A nanobody against a RidA family protein

The surface this nanobody covers is made of a loop and two helical stretches of its target, a RidA family protein from Bacteroidota. The loop offers leucine, proline and serine, while the helices set nonpolar side chains beside one arginine and several acidic residues. All structures and binding effects described here are computed predictions, and none has been measured.

Target sequence: MESTSNYENRIGFSRAVRVRDIIAVSGTAPLLPNGKTASPGDAYAQTLRCFEIMADAVKDVGGDIADTVRTRIYLRQREDWTDAARAHAEFFMDVKPACTFVVVKGFIQDEWLVETELDCIVSEHQALL

Starting nanobody: QVQLVESGGGSVQAGGSLRLSCVASGDTSKYNVMGWFRQAPGKEREGVAALSVYEGKTYYADSVKGRFTVSLDNAKNTVYLQMNSLKPEDTALYYCAAGYVPYFRVFRPESYKYWGQGTQVTVSA

A model of the two together, with the target as the first chain:
Amino acid sequence: MESTSNYENRIGFSRAVRVRDIIAVSGTAPLLPNGKTASPGDAYAQTLRCFEIMADAVKDVGGDIADTVRTRIYLRQREDWTDAARAHAEFFMDVKPACTFVVVKGFIQDEWLVETELDCIVSEHQALL
Amino acid sequence: QVQLVESGGGSVQAGGSLRLSCVASGDTSKYNVMGWFRQAPGKEREGVAALSVYEGKTYYADSVKGRFTVSLDNAKNTVYLQMNSLKPEDTALYYCAAGYVPYFRVFRPESYKYWGQGTQVTVSA
Repeated sequence: MESTSNYENRIGFSRAVRVRDIIAVSGTAPLLPNGKTASPGDAYAQTLRCFEIMADAVKDVGGDIADTVRTRIYLRQREDWTDAARAHAEFFMDVKPACTFVVVKGFIQDEWLVETELDCIVSEHQALL
Repeated sequence: QVQLVESGGGSVQAGGSLRLSCVASGDTSKYNVMGWFRQAPGKEREGVAALSVYEGKTYYADSVKGRFTVSLDNAKNTVYLQMNSLKPEDTALYYCAAGYVPYFRVFRPESYKYWGQGTQVTVSA
């Protein structure tokens, strides 16, 4: 199965990009390291996996997920909103970023119930410390 | 659809070491965290150590930090708990658990969907 770096090289994108204090995290599917889908049929688990991947990507560029200012949650089905929202609340209740949930026609793979993206602005306090 | 089987429990004297193993089988896409819990008689089940299986991050309860080490063999889907400098207070039934768990809830038993049957650890003075 292809790694994240293989997709980045083939399509010309980065998992996350940082310019000064701004971090943008690419659209994220609920992938395991072997390229298979995390917990098919479970939107809560897939959303948590997406957040786990994005949190690592933010850390890799020197940020903290607590610096998140915007999340976007894309859903394949309206019925999965409650499960995805529960995962979002668990991760971001103390951060309270600007947030979008939207239902889309579908994703590149049929097993993906959710994709996510986020933006961070690294706080001045964290940058000085 | 996930089965967990612990092994490696036993009796040791204080200061000794034991290594617990937990083999996971079934659909490994159904969890992102494997954790170790323990329950002494008359006490509530408490979290001991946990590992994020995809990112390799480890978490420890304060009472075992520095003495216990959790690790994962991905090829065997096996998580280990190396327990060193054991104390009588470590005596408990030790459970392996797995689930989709956010990192800030890794010690909450209610966050885990799959559980093993437990393996007894007894530490004598």

Numbering runs sequentially along each chain and follows no antibody scheme. At the outset, the binder's CDR1 meets target S39, CDR2 spans target L32, P33 and the charged residues R49, E52 and D56, and CDR3 reaches from target S39 past A45 and L48 to E90 and F91. Each design is made from, and compared with, the working design, meaning the best one so far.

The first design makes the edit Y100→N in CDR3, where the tyrosine rests against target S39 and A45. Predicted binding is weaker. The complex cannot be modelled with confidence, so the contacts of asparagine are unknown, but a short polar amide probably cannot cover the surface that the ring does.

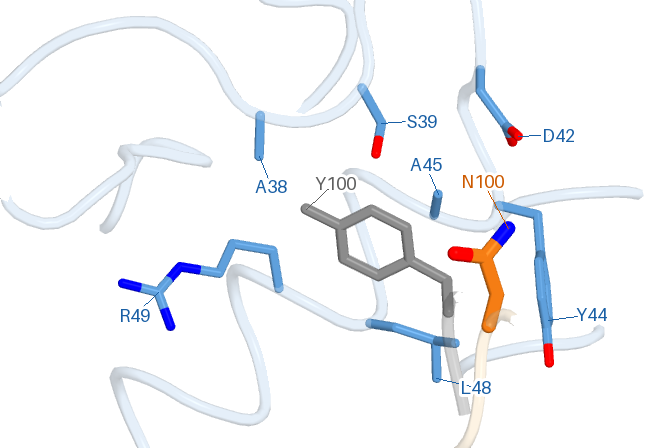
Y100→N near target S39, A45 and L48, with the old side chain gray, the new one orange and target residues blue. Throughout, dashed lines are the polar contacts of just the one model drawn; the text counts only contacts that most of the models share.

Two CDR1 edits come together in S29→D and K30→E. The binder's S29 forms a main-chain hydrogen bond with target S39, and its K30 lies against the same residue. The pair is predicted to impair binding, and no reliable pose emerges. Added negative charge may suit this target loop poorly, though the design cannot separate the two edits.

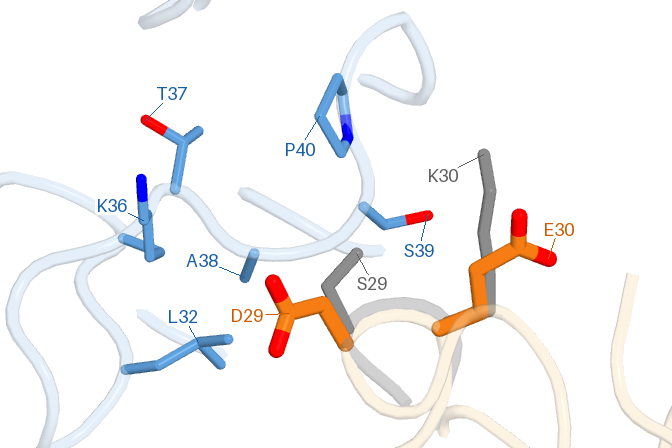
S29→D and K30→E, overlaid on the earlier pose, beside target T37, A38, S39 and P40.

In CDR2, Y54→H replaces a tyrosine that touches target L32, P33 and R49. Predicted affinity is lower, and the binder's placement becomes uncertain. Histidine is aromatic too, but smaller and more polar, so it may be a poorer cover for leucine and proline.

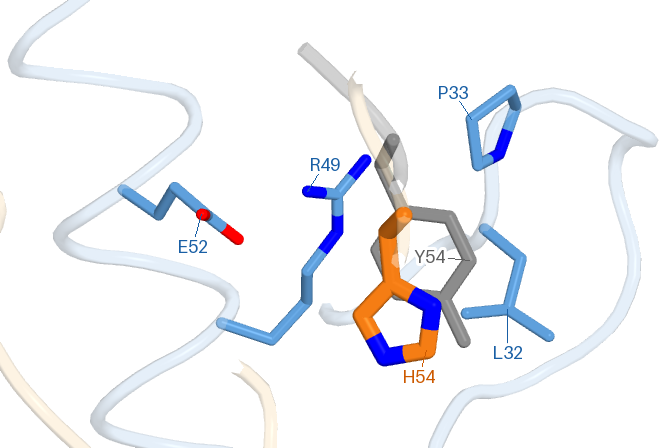
Y54→H with target L32, P33, R49 and E52.

S29→D on its own changes the serine whose main chain bonds to target S39. This edit is predicted to impair binding, again without a trustworthy pose. Aspartate here is therefore unfavorable even with the binder's K30 intact. A close approach between two backbones may leave little tolerance for a different side chain.

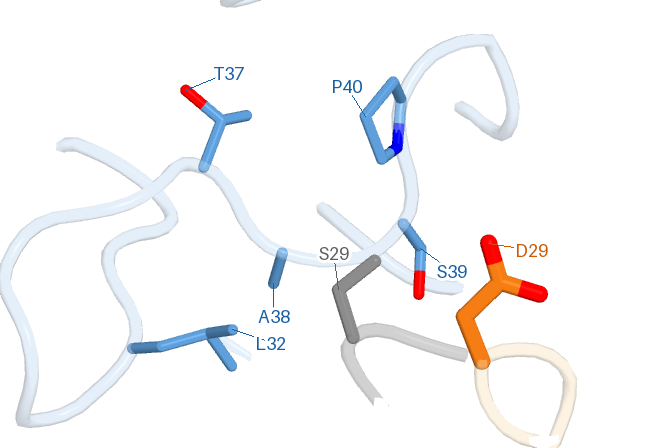
S29→D beside target L32, T37, A38, S39 and P40.

Y54→R puts a long, positive side chain in place of the ring that lies on target L32, P33 and R49. The result is weaker predicted binding, with no dependable model of the complex. Like histidine, arginine may lack the broad nonpolar face this patch seems to favor, and it could also be repelled by target R49.

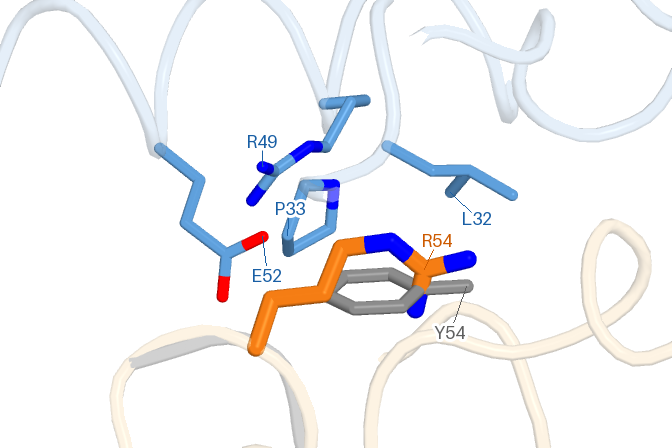
Y54→R, overlaid on the earlier pose, with target L32, P33, R49 and E52.

Another design combines Y54→D, at that same patch, with F104→L in CDR3, where phenylalanine contacts target E90 and F91. Predicted affinity is lower and the pose is unresolved. Aspartate could in principle pair with target R49, but like histidine and arginine it gives up tyrosine's broad nonpolar face. That loss is a plausible cause, although the leucine's share is unknown.

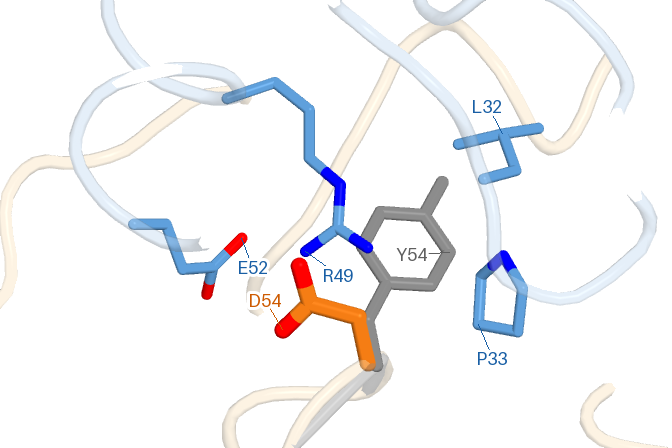
Y54→D, overlaid on the earlier pose, with target L32, P33, R49 and E52.

S29→D is then paired with F104→H, altering both the serine bonded to target S39 and the ring against target E90 and F91. Together they are predicted to impair binding, and the model gives no firm placement. Since S29→D is unfavorable alone, this says little about histidine.

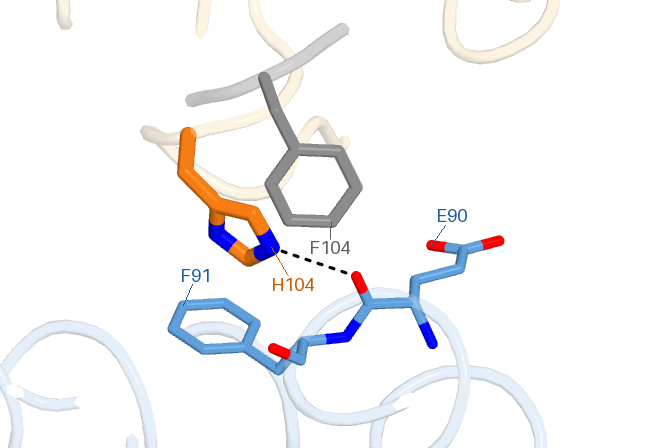
F104→H beside target E90 and F91.

The edits N32→D and F104→M change a CDR1 asparagine that only grazes target E52 and, once more, the phenylalanine on target E90 and F91. Predicted binding is weaker, with a pose too uncertain to read. An aspartate near target E52 would bring like charges together, but neither edit is tested alone. The starting nanobody remains the working design.

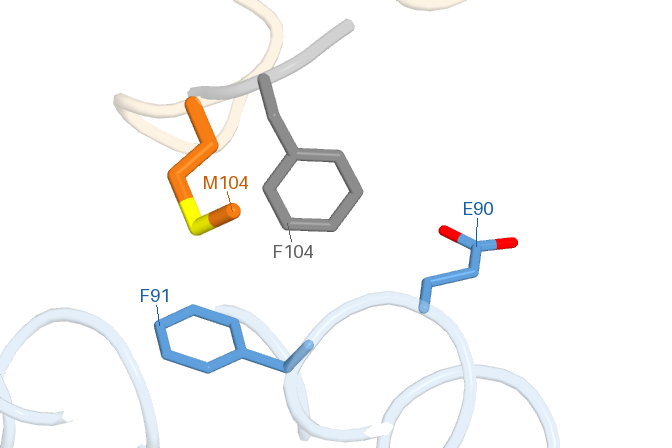
F104→M beside target E90 and F91.

K30→Y exchanges the CDR1 lysine lying against target S39 for an aromatic residue. Predicted binding is about the same. The tyrosine contacts target S39 and P40 and hydrogen-bonds to the P40 backbone, while the binder's Y100 picks up target A38. In CDR2, however, S52 loses its hydrogen bond to target E52, Y54 loses contact with target R49, and E55 no longer lies against target E52. Gains and losses may cancel, and the edit is not kept.

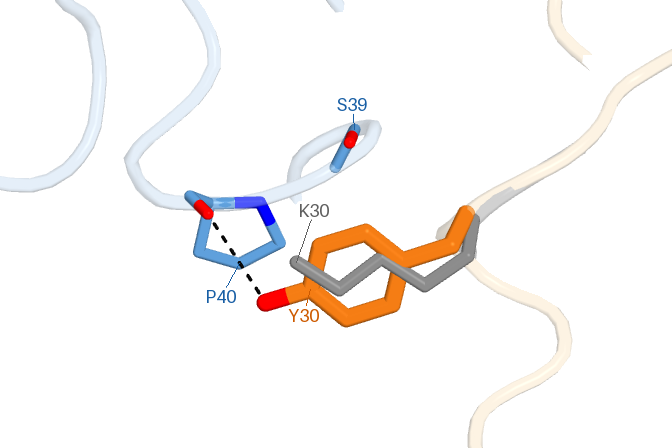
K30→Y beside target S39 and P40.

In CDR3, P102→L replaces a proline seated on target L48. Lower predicted affinity follows, and no convincing pose is found. Both residues are nonpolar, so the likely difference is shape: proline is compact and restrains the loop, whereas leucine needs more room and frees the backbone.

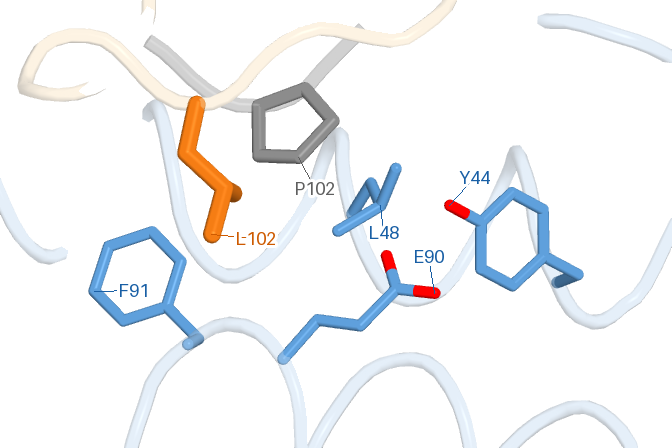
P102→L among target Y44, L48, E90 and F91.

E55→I changes a CDR2 glutamate that forms a salt bridge with target R49 and also lies against the like-charged target E52 and D56. The edit is predicted to improve binding, and it enters the working design. Isoleucine rests on target E52, while the salt bridge and the hydrogen bond from the binder's S52 to target E52 are both lost. Relief from two neighboring negative charges probably outweighs these losses. An acidic side chain also has a hydrocarbon stem on which a nonpolar partner can lie.

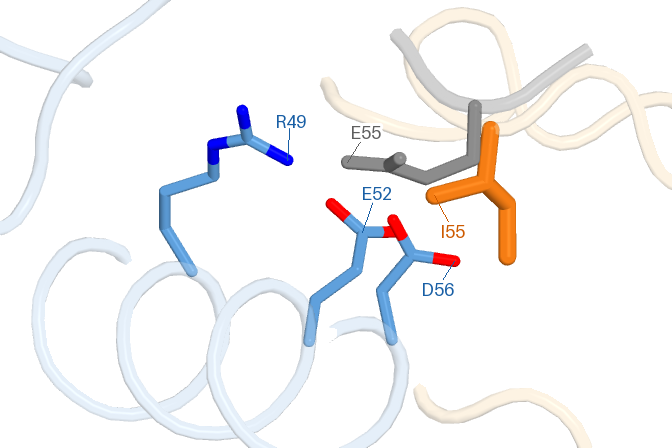
E55→I with target R49, E52 and D56.

K30→R alters a lysine that, in the new working design, touches target S39 and hydrogen-bonds to the backbone of target P40. Predicted affinity is higher, and the arginine is carried forward. It retains those interactions and adds a hydrogen bond to S39 and contact with P40 itself. Its flat guanidinium group, with several hydrogen-bond donors, probably engages more of this loop than lysine can. Tyrosine also reaches P40, but in that design the gain comes with losses elsewhere.

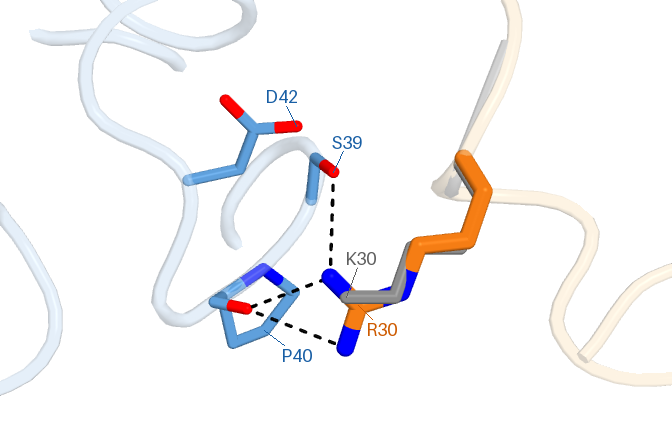
K30→R near target S39, P40 and D42.

F104→I swaps the CDR3 ring on target E90 and F91 for a branched aliphatic side chain. Predicted binding is stronger, so this edit also joins the working design. Isoleucine makes only faint contact with target E90, but the binder's P102 now reaches that residue too. The isoleucine's own contacts do not explain the gain, which may come from the loop settling differently. Leucine, histidine and methionine appear here only alongside other edits, so they cannot be ranked against it.

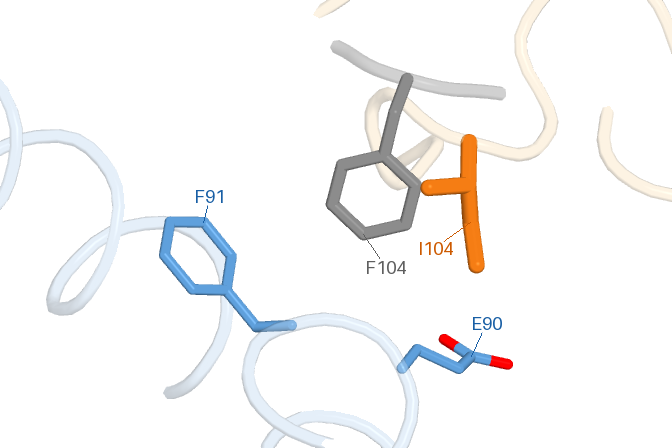
F104→I beside target E90 and F91.

S29→A removes the hydroxyl from the CDR1 serine whose main chain bonds to target S39. This is predicted to impair binding, and serine stays. The main-chain hydrogen bond survives in the model, so it does not account for the difference. With both alanine and aspartate unfavorable, the small neutral hydroxyl may itself matter, perhaps through a polar contact or by shaping the loop.

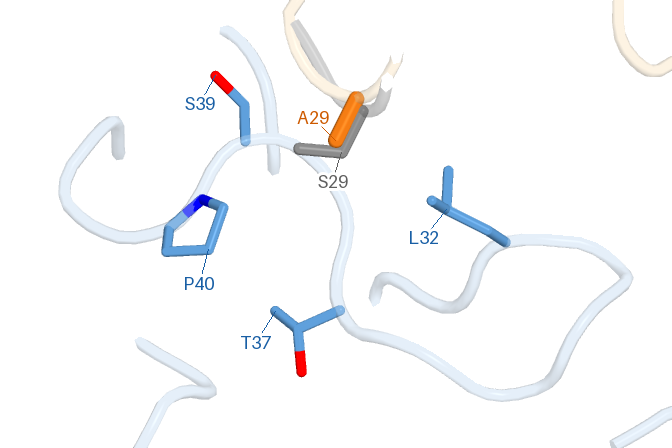
S29→A beside target L32, T37, S39 and P40.

Y103→P and R105→F arrive together in CDR3. By now the tyrosine only brushes target F91, while the arginine lies against target E90 and forms a salt bridge with it. The pair is predicted to improve binding, and both edits are kept. Proline sits against F91, and phenylalanine maintains contact with E90 without the salt bridge. A stiffer loop and better nonpolar packing may more than repay the lost charge pair, but neither edit can be credited separately.

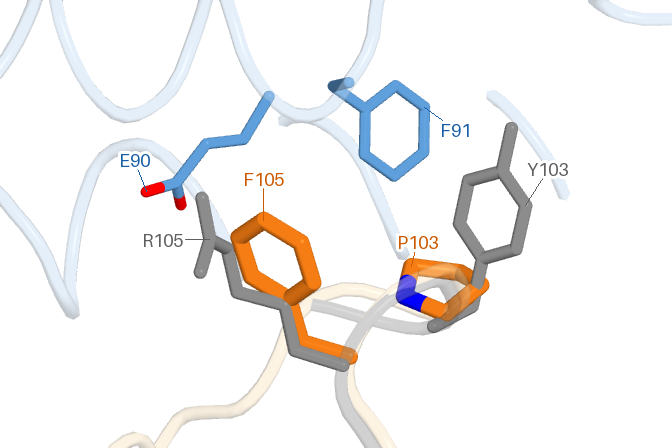
Y103→P and R105→F with target E90 and F91.

The best design overall thus carries K30→R, E55→I, Y103→P, F104→I and R105→F. Its predicted binding is far stronger than that of the starting nanobody, and its interface is modelled with confidence.

Final nanobody: QVQLVESGGGSVQAGGSLRLSCVASGDTSRYNVMGWFRQAPGKEREGVAALSVYIGKTYYADSVKGRFTVSLDNAKNTVYLQMNSLKPEDTALYYCAAGYVPPIFVFRPESYKYWGQGTQVTVSA

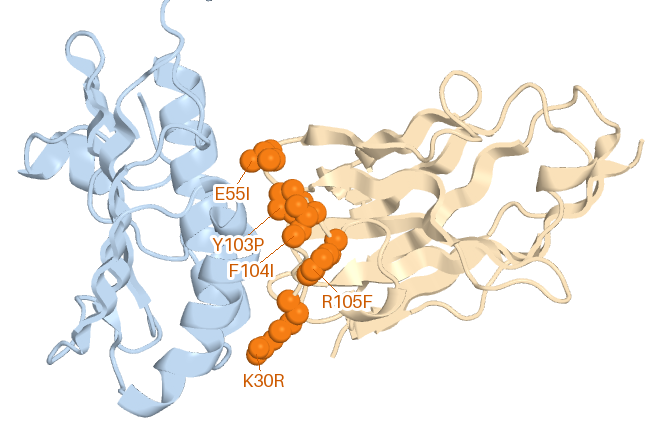
The whole final complex, with the target pale blue, the binder pale orange and side chains that differ from the start shown as orange spheres.

At the target loop around S39 and P40, the predictions favor hydrogen bonding from the binder's S29 and R30. In the final model, S29 bonds to the S39 backbone both through its main chain and by a further hydrogen bond. Two binder tyrosines appear to anchor the interface, Y54 on target L32, P33 and R49, and Y100 on target S39, A45 and L48. Near target E52 and D56, neutral residues are favored: the binder's I55 packs against both, and its N32 hydrogen-bonds to E52. Across target L48, E90 and F91, the predictions favor a nonpolar CDR3 run of P102, P103, I104 and F105.

The predictions argue against replacing either anchoring tyrosine with a polar or charged residue, putting leucine at binder position 102, or trading the binder's S29 for alanine or aspartate. They also disfavor an acid at binder position 55 and, less certainly, at 30 and 32. Salt bridges to target R49 and E90 appear dispensable, since predicted binding improves in the designs that give them up for nonpolar contact.